A protein surface rich in leucine poses a particular problem of recognition. Its side chains offer no hydrogen bonds or charges to steer a partner, so a binder must match them by shape while accommodating the polar groups nearby. The target here, a transcriptional regulator from Bacillaceae (possibly a single domain of it), presented such a site across its helices and adjoining loops.

Target sequence: MRKLVHPDLENIKLSSVLYALSDPLRLKMVMELLENGELSYKELNNNLPKSTRSHHFKVLRENGVTFTDIRGIQCFVSLRQTDLEKRFPGLLNLLYHAANQFNCKCSL

The starting design was a helical minibinder of 91 residues: GSKRSAAARFMASLLRYLAEFVIEGPSSKKERRLAKDIVEVLMAQFARFPAITRFLRRIRRILSGRDGRPPSEEEREEIRREFEAAVRELQ

Computed backbone of the complex, before any changes:
């Protein structure tokens, strides 16, 4: 099973994107992707069980925030940056400002 | 550490963005469209929160005003007051 479900560009809803980002761990994951570009599942560090992490990746993917690319035994995640900018101009900049106001970076 | 959830802090940041957006004045058509869409999503989510709803209705009215004029000092003060009430309601 190599195929993952991603919504078509035309079907990405702003409400779905905002829902996907309302969880602090998903927001942190998105901020890491925004700062670093594409990352593997292994590089998106958290202290959650595998099933919980998999759920968060699924929510981000199915609500149009991220692409997951399967490369052999590894999965890589990237923001749908071009798509989100086309659909919701300025949204990514807003997310960057929102996260930085609360010191959500991993320096802790 | 804070006792507020990160979700509440993210929502407060969206409310702040909307307040600053209308106070700063002229904007592109695409930026205005995004702000309108965010208002509608938040209106639906916070329908039972009177201070947040009052703030969002003011923002929506300003965004629909089409003349693009920046708000007066009186309007800016009312926006600020309503924003602060909305943020308190999130807490």
């Amino acid at each position: 099973m190599r195929k993952l479900v991603h919504p078509d560009l035309e079907n990405i809803k702003l409400s779905s994107v905002l829902y996907a980002l309302s969880d602090p761990l998903r927001l942190k994951m998105v901020m890491e992707l925004l700062e670093n570009g594409e990352l593997s599942y292994k590089e998106l560090n958290n202290n959650l069980p595998k099933s919980t992490r998999s759920h968060h990746f699924k929510v981000l993917r199915e609500n149009g925030v991220t692409f997951t690319d399967i490369r052999g035994i590894q999965c890589f995640v990237s923001l749908r940056q071009t798509d989100l900018e086309k659909r919701f101009p300025g949204l990514l900049n807003l997310l960057y400002h929102a996260a930085n106001q609360f010191n959500c970076k991993c320096s802790l | 550490g804070s006792k507020r959830s990160a979700a509440a802090r993210f929502m407060a940041s969206l409310l702040r963005y909307l307040a600053e957006f209308v106070i700063e004045g002229p904007s592109s058509k695409k930026e205005r469209r995004l702000a309108k869409d965010i208002v509608e999503v938040l209106m639906a989510q916070f329908a039972r929160f009177p201070a947040i709803t009052r703030f969002l209705r003011r923002i929506r009215r300003i965004l629909s005003g089409r003349d693009g004029r920046p708000p007066s000092e009186e309007e800016r003060e009312e926006i600020r007051r309503e924003f602060e009430a909305a943020v308190r309601e999130l807490q």

All structures and binding outcomes described here were computed, and none was measured in an assay. Each trial changed the baseline, meaning the best design up to that point.

## Trial 1: Positions 9 and 13

All told, the variant with p.Arg9Lys and p.Ser13Ala was predicted to bind about as well as the starting design. In binder helix 1, Arg9 had rested against target Phe102, whereas lysine found no lasting partner. Position 13 exchanged target Ala98 for Phe102, and binder Phe10 gained target Leu18. Losses and gains may have cancelled, and neither change was kept.

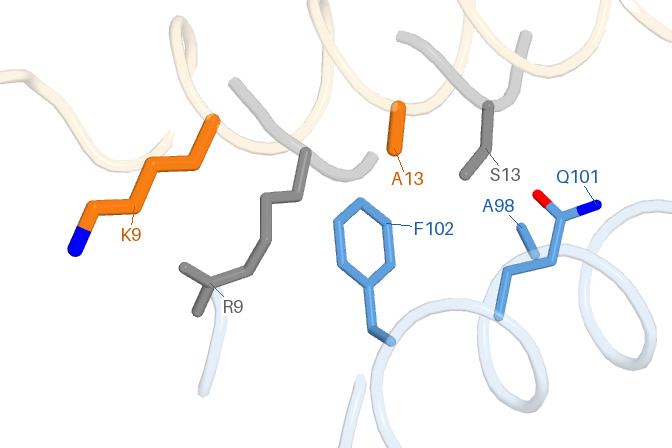
The p.Ser13Ala and p.Arg9Lys changes, with old side chains in gray, new ones in orange, and target Ala98, Gln101 and Phe102 in blue. Throughout, dashed lines are the polar contacts of just the one model drawn; the description keeps to bonds found in a majority of the models.

## Trial 2: Position 37

As far as predicted binding went, p.Asp37Glu was detrimental. Asp37, in binder helix 2, had only grazed target Leu14, yet the variant could not be placed reliably on the target. Since glutamate retains the charge, its extra length may have been the difficulty.

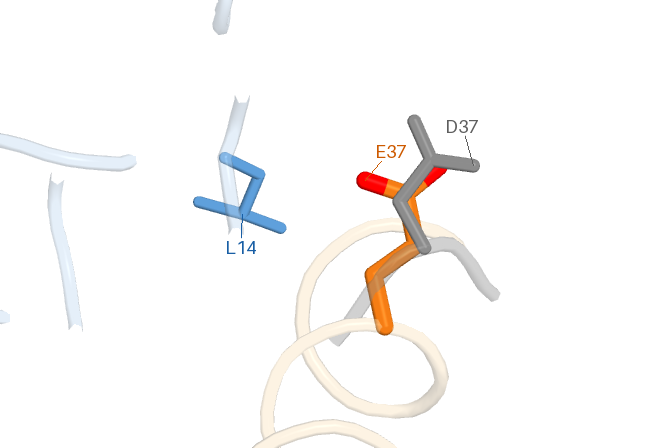
The p.Asp37Glu change beside target Leu14.

## Trial 3: Positions 11 and 17

Computed binding under p.Met11Tyr and p.Tyr17Ile was greatly improved. In binder helix 1, Tyr11 settled against target Ser22, which methionine had merely brushed. Ile17 kept the old contact with target Leu94 and added His97 and Ala98, although binder Phe10 lost target Leu27. A compact, branched side chain may have suited that target helix better than a long ring, but the two changes were not tested separately. Both entered the baseline.

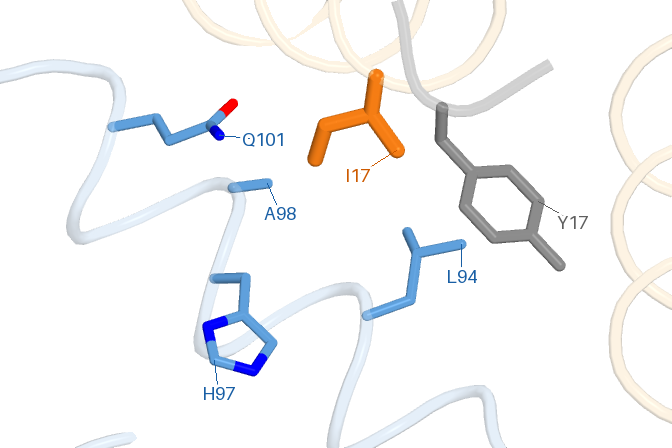
The p.Tyr17Ile change with target Leu94, His97, Ala98 and Gln101.

## Trial 4: Positions 11 and 38

The verdict on p.Tyr11Phe with p.Ile38Phe was much poorer predicted binding. Binder Tyr11 had lain against target Ser22, and Ile38, in helix 2, against target Leu94. No dependable arrangement emerged for the variant. The missing hydroxyl at 11, crowding by the ring at 38, or both could have been responsible.

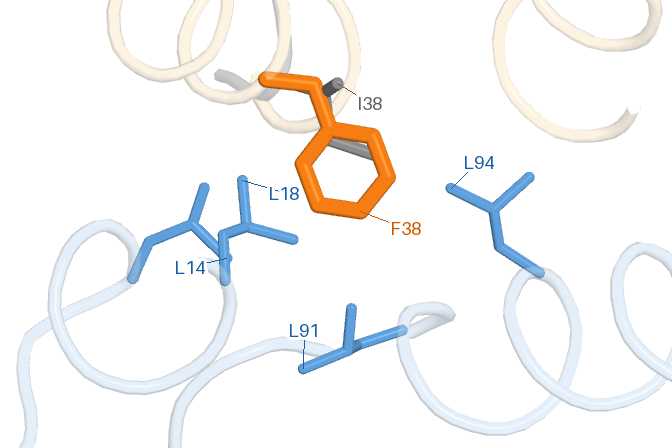
The p.Ile38Phe change among target Leu14, Leu18, Leu91 and Leu94.

## Trial 5: Positions 10 and 83

Under p.Phe10Val and p.Phe83Leu, modelled binding was far worse. Binder Phe10 had spanned target Leu21, Ser22 and Leu95, while Phe83, in helix 4, met the target's terminal Leu108. The variant's placement was uncertain. Both replacements were hydrophobic but smaller, suggesting that at least one position needed the reach or shape of a ring.

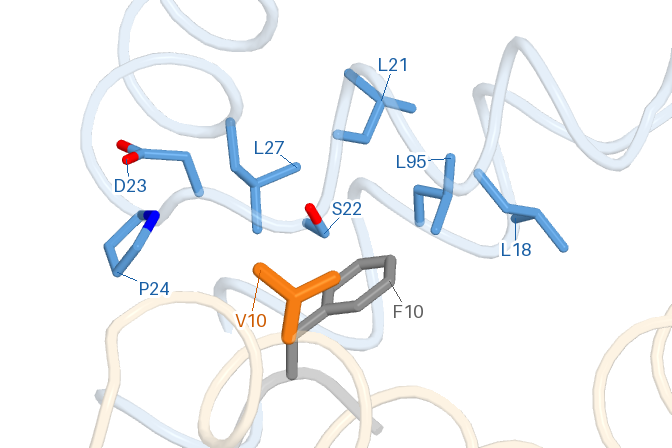
The p.Phe10Val change with target residues including Leu18, Leu21, Ser22 and Leu95.

## Trial 6: Position 38

The p.Ile38Asp variant was expected to bind far worse than the baseline. Isoleucine had covered target Leu94, and with aspartate no trustworthy complex was obtained. Burying a carboxylate against leucine strips away its water without supplying a polar partner, a likely reason for the loss.

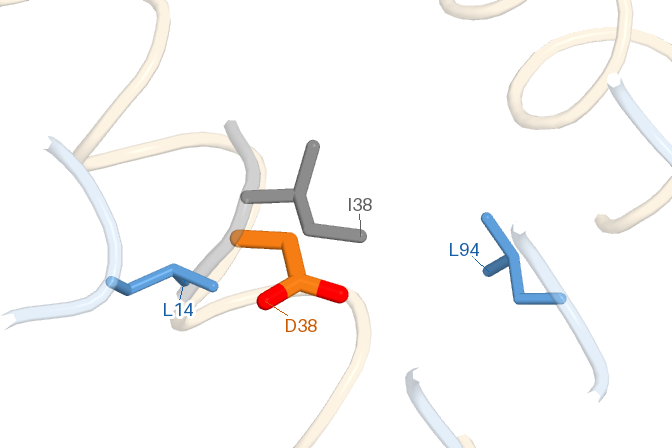
The p.Ile38Asp variant laid onto the earlier design's pose, with target Leu14 and Leu94.

## Trial 7: Positions 3 and 20

Overall, the variant with p.Lys3Leu and p.Glu20Asp was predicted to bind much more weakly. Near the start of binder helix 1, Leu3 reached target Pro24, where lysine had made no lasting contact. Farther along, Glu20 had formed a hydrogen bond to target Gln101 that Asp20 did not. The shorter acid probably fell out of reach, though the leucine may have shared the blame.

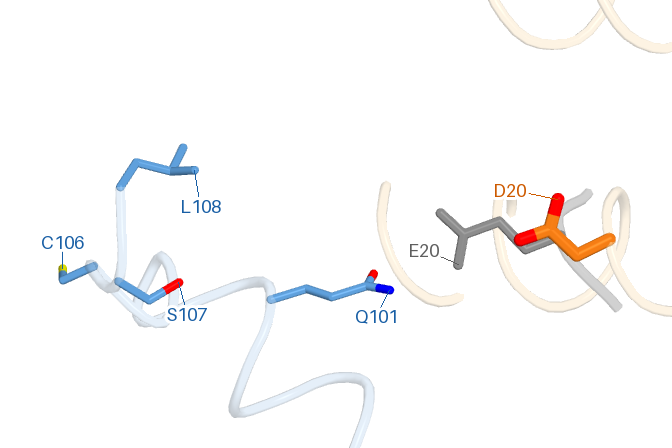
The p.Glu20Asp change with target Gln101, Cys106, Ser107 and Leu108.

## Trial 8: Positions 20 and 34

For computed binding, p.Glu20Asp with p.Leu34Gln was highly detrimental. In the baseline, binder Glu20 bonded to target Gln101, and Leu34, in helix 2, sat against target Gly90 and Leu91. The variant had no well-defined binding mode. A polar amide may have suited that nonpolar patch poorly, but its effect could not be separated from that of the shortened acid.

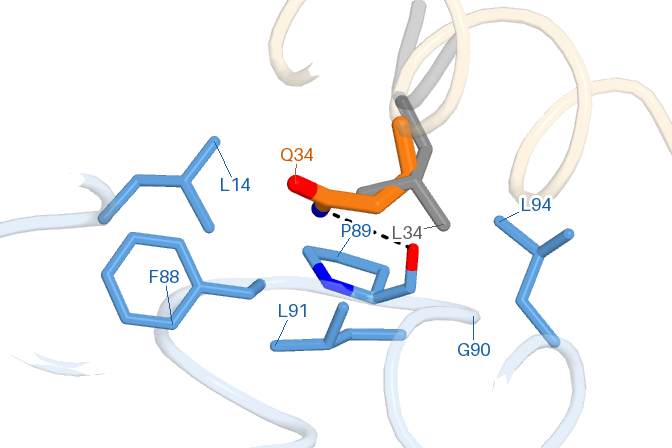
The p.Leu34Gln change with target residues including Pro89, Gly90, Leu91 and Leu94.

## Trial 9: Positions 3 and 80

Predicted binding under p.Lys3Glu and p.Arg80Lys was impaired. Binder position 3 held no steady contact in either form. Arg80, in helix 4, had lain along target Leu108 and hydrogen-bonded to its backbone. Lysine did neither, although binder Phe10 regained target Leu27. Arginine's longer reach and forked head plausibly supplied something that positive charge alone could not.

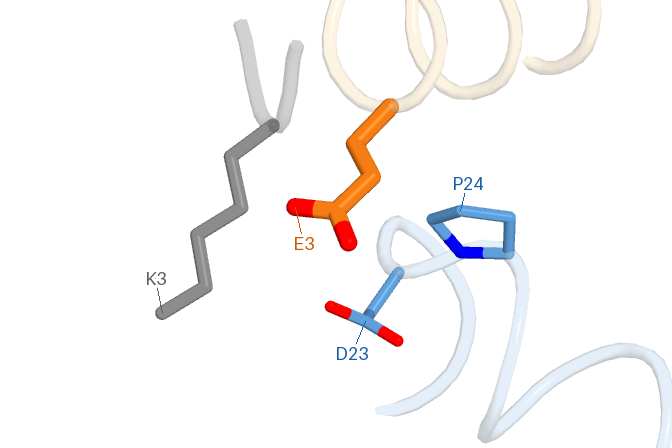
The p.Lys3Glu change with target Asp23 and Pro24.

## Trial 10: Position 16

The result of p.Arg16Tyr was improved binding in the model. Arg16, in binder helix 1, had touched target Cys106, whereas tyrosine lay against Gln101 and Leu108. Its flat ring may have helped by bridging the target's helix and terminal loop. The change was carried forward.

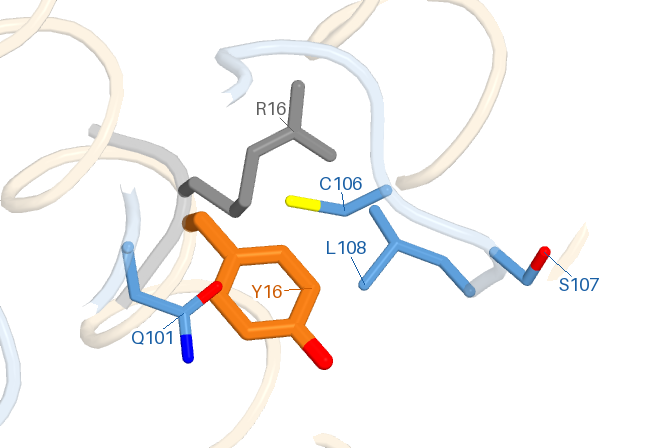
The p.Arg16Tyr change with target Gln101, Cys106, Ser107 and Leu108.

## Trial 11: Positions 5 and 36

Under p.Ser5Arg and p.Lys36Arg, binding was predicted to be better. Neither position, in binder helices 1 and 2 respectively, engaged the target steadily before or after. Elsewhere, binder Phe10 gained target Leu18 and binder Leu34 gained target Leu94. The benefit may therefore have been indirect, by a route the contacts did not reveal. Both changes joined the baseline.

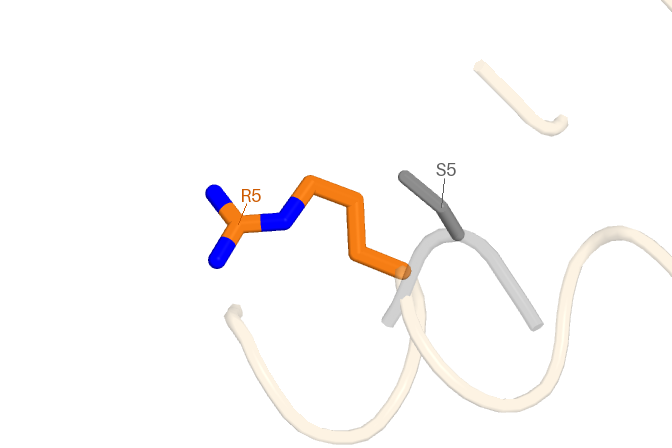
The p.Ser5Arg change, with the old binder laid onto the new pose and no target residue near enough to draw.

## Trial 12: Positions 62 and 83

The variant with p.Ile62Thr and p.Phe83Tyr was expected to bind about as well as the baseline. Position 62, in binder helix 3, remained without a target partner. Tyr83 preserved the contact with target Leu108, and binder Ser13 gained a hydrogen bond to the backbone of target Ala98. The ring at 83 apparently had room for a hydroxyl, but neither change was adopted.

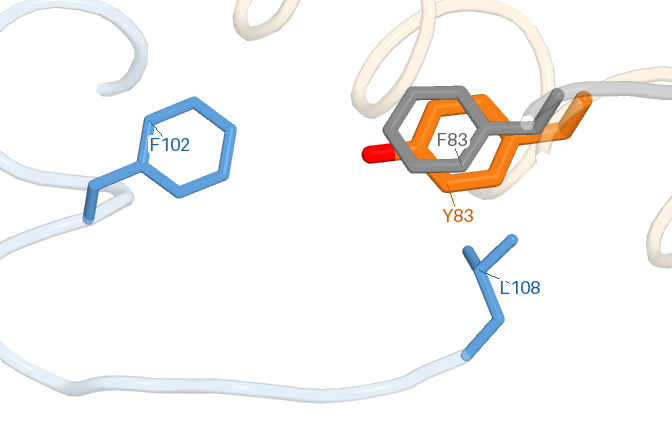
The p.Phe83Tyr change with target Phe102 and Leu108.

## Trial 13: Position 12

On balance, the p.Ala12Leu variant was predicted to bind much as the baseline did. Neither side chain at this helix 1 position held on to the target, so the added bulk presumably had little to cover. Binder Tyr16 lost a contact with target Cys106 that it made in the current baseline, without evident cost. Alanine was retained.

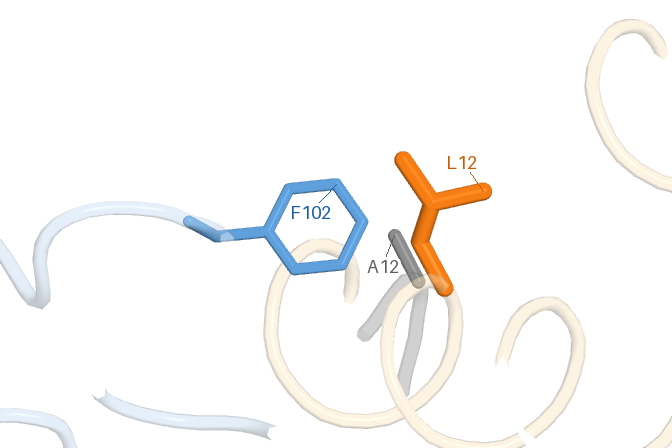
The p.Ala12Leu change with target Phe102.

## Trial 14: Positions 2 and 22

As far as modelled binding went, p.Ser2Arg with p.Val22Asp was severely detrimental. Neither helix 1 position made lasting contact in either form, yet the binder shifted on the target. Binder Phe10 exchanged target Leu18 and Leu21 for Leu27, and binder Leu14 also left target Leu18. Binder Tyr11 now touched that leucine and hydrogen-bonded to its backbone. Aspartate may have disturbed the binder's own helix or packing, although the cause was not isolated.

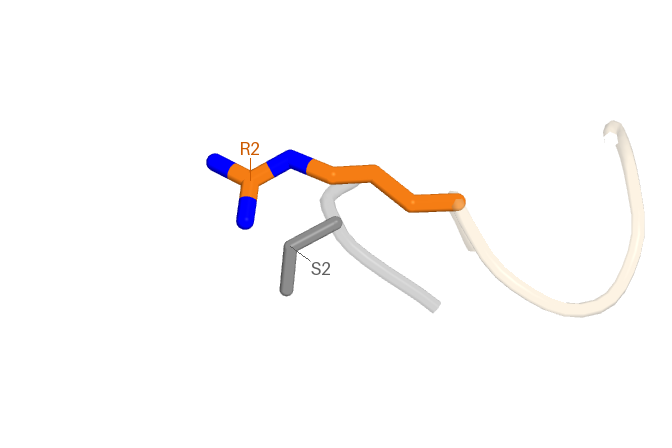
The p.Ser2Arg change, with the old binder laid onto the new pose and no target residue within drawing range.

## Trial 15: Positions 7 and 37

Computed binding under p.Ala7Arg and p.Asp37Leu was greatly impaired. Ala7, in binder helix 1, had skimmed target Ser22. Arginine pressed against that serine and hydrogen-bonded to it, but also brought its positive charge near target Arg26. Binder Leu37, like aspartate, scarcely reached target Leu14, while binder Phe10 gained target Phe102. Repulsion, loss of the acid, or both may have outweighed the new contacts.

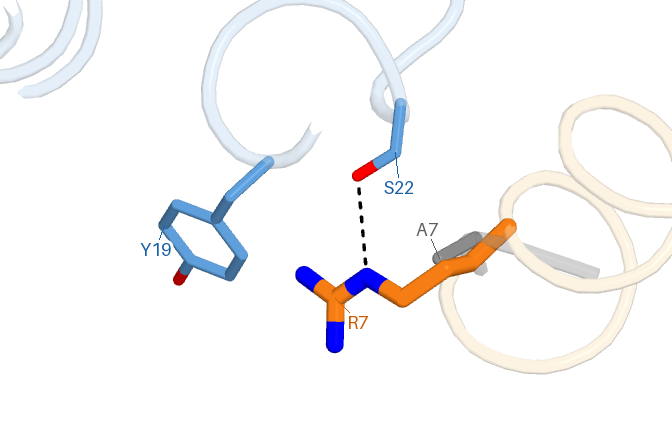
The p.Ala7Arg change with target Tyr19 and Ser22.

## Trial 16: Positions 7 and 37 again

The verdict on p.Ala7Thr with p.Asp37Val was much poorer predicted binding. The original residues had made only glancing contact with target Ser22 and Leu14 respectively, and the variant could not be positioned with confidence. Both replacements branch close to the backbone, which tends to disfavor helices and may have contributed.

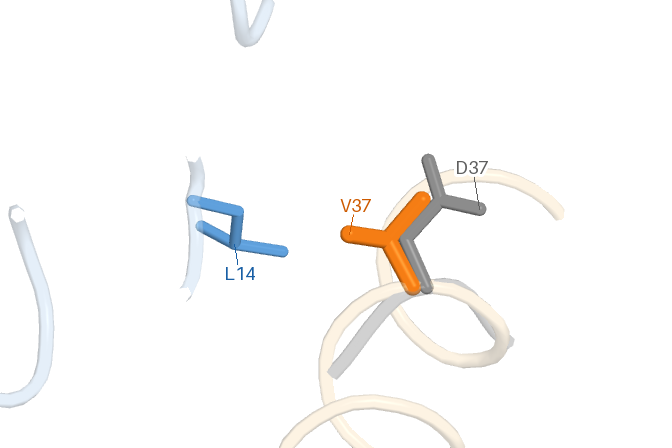
The p.Asp37Val change beside target Leu14, with the variant laid onto the earlier design's pose.

## Trial 17: Positions 10 and 19

Under p.Phe10Met and p.Ala19Gln, predicted binding was far worse. Binder Phe10 had contacted target Leu18, Leu21, Ser22 and Leu95, whereas methionine kept only Ser22 and added Leu27. Later in helix 1, Gln19 lost alanine's contact with target Leu108. Binder Leu14, Tyr16 and Leu34 also parted from target Leu18, Cys106 and Leu94 respectively. A flexible chain in place of the ring, or a larger one in place of alanine, may have loosened the whole fit.

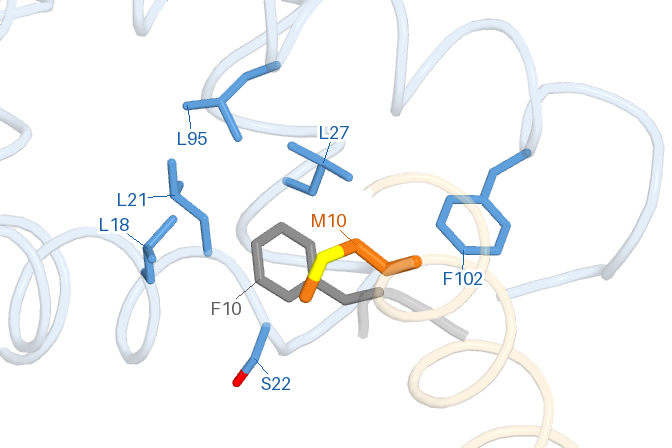
The p.Phe10Met change with target Leu18, Leu21, Ser22, Leu27, Leu95 and Phe102.

## Trial 18: Positions 6 and 41

The variant with p.Ala6Phe and p.Val41Ser was expected to bind far worse. In binder helix 1, Ala6 had lightly touched target Ser22 and Pro24, and phenylalanine covered both along with Asp23, Leu27 and Phe102. In helix 2, Ser41 kept valine's contacts with target Leu14 and Ser15 and hydrogen-bonded to the latter's backbone, but lost Leu18. Either the ring was intrusive or the gains, it seemed, could not repay the loss of nonpolar cover at 41.

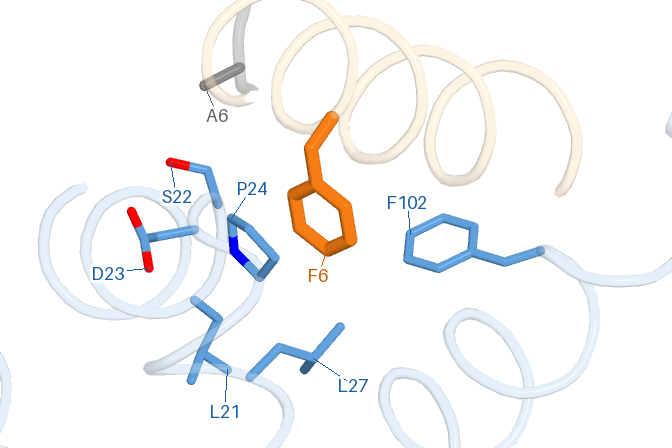
The p.Ala6Phe change with target Leu21, Ser22, Asp23, Pro24, Leu27 and Phe102, the old binder laid onto the new pose.

## Trial 19: Position 37

All told, the p.Asp37Leu variant was predicted to bind much more weakly. Binder Asp37 had been at the margin of target Leu14, and with leucine no reliable complex emerged. This change alone could thus have accounted for the loss in trial 15. Every variant with glutamate, valine or leucine here fared worse, suggesting a need for a short acid, though the faint contact did not explain why.

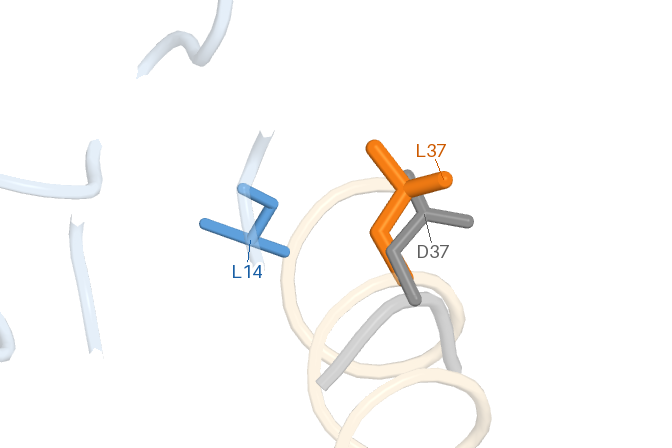
The p.Asp37Leu change beside target Leu14.

## The resulting design

The best design came from trial 11 and carried p.Ser5Arg, p.Met11Tyr, p.Arg16Tyr, p.Tyr17Ile and p.Lys36Arg. It was predicted to bind far better than the start, with a confidently modelled interface.

Final sequence: GSKRRAAARFYASLLYILAEFVIEGPSSKKERRLARDIVEVLMAQFARFPAITRFLRRIRRILSGRDGRPPSEEEREEIRREFEAAVRELQ

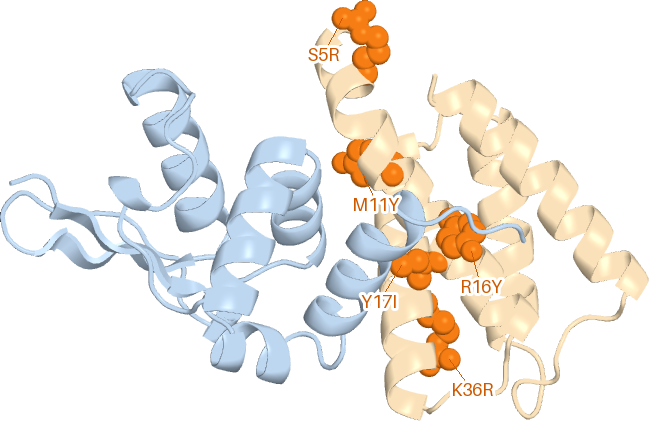
The whole final complex, with the target in pale blue, the binder in pale orange and side chains that differ from the start as orange spheres.

## What the site favored

The predictions favored a nonpolar face built from binder helices 1 and 2. Phe10 provided a ring against target Leu18, Leu21 and Leu95, while the binder's aliphatic Leu14, Ile17, Leu34, Ile38 and Val41 together covered target Leu14, Leu18, Leu91 and Leu94. At the edges, binder Tyr11 met target Ser22, Arg9 met Phe102, and Lys30 met Pro89. Around the target's terminal Leu108, the favored binder had tyrosine at 16, a small residue at 19, arginine at 80 and an aromatic ring at 83. It also kept the longer acid at 20 and the shorter one at 37, and carried arginines at 5 and 36 whose role was unexplained.

Single changes argued most directly for tyrosine at 16, and against an acid at 38 or replacement of Asp37. Paired changes warned less specifically against removing the ring at 10, placing polar residues at 34 or 41, introducing an acid at 22, and bringing positive charge near target Arg26. Throughout, the predictions favored preserving the fit over the target's leucines, and added contacts or hydrogen bonds were no guarantee of improvement.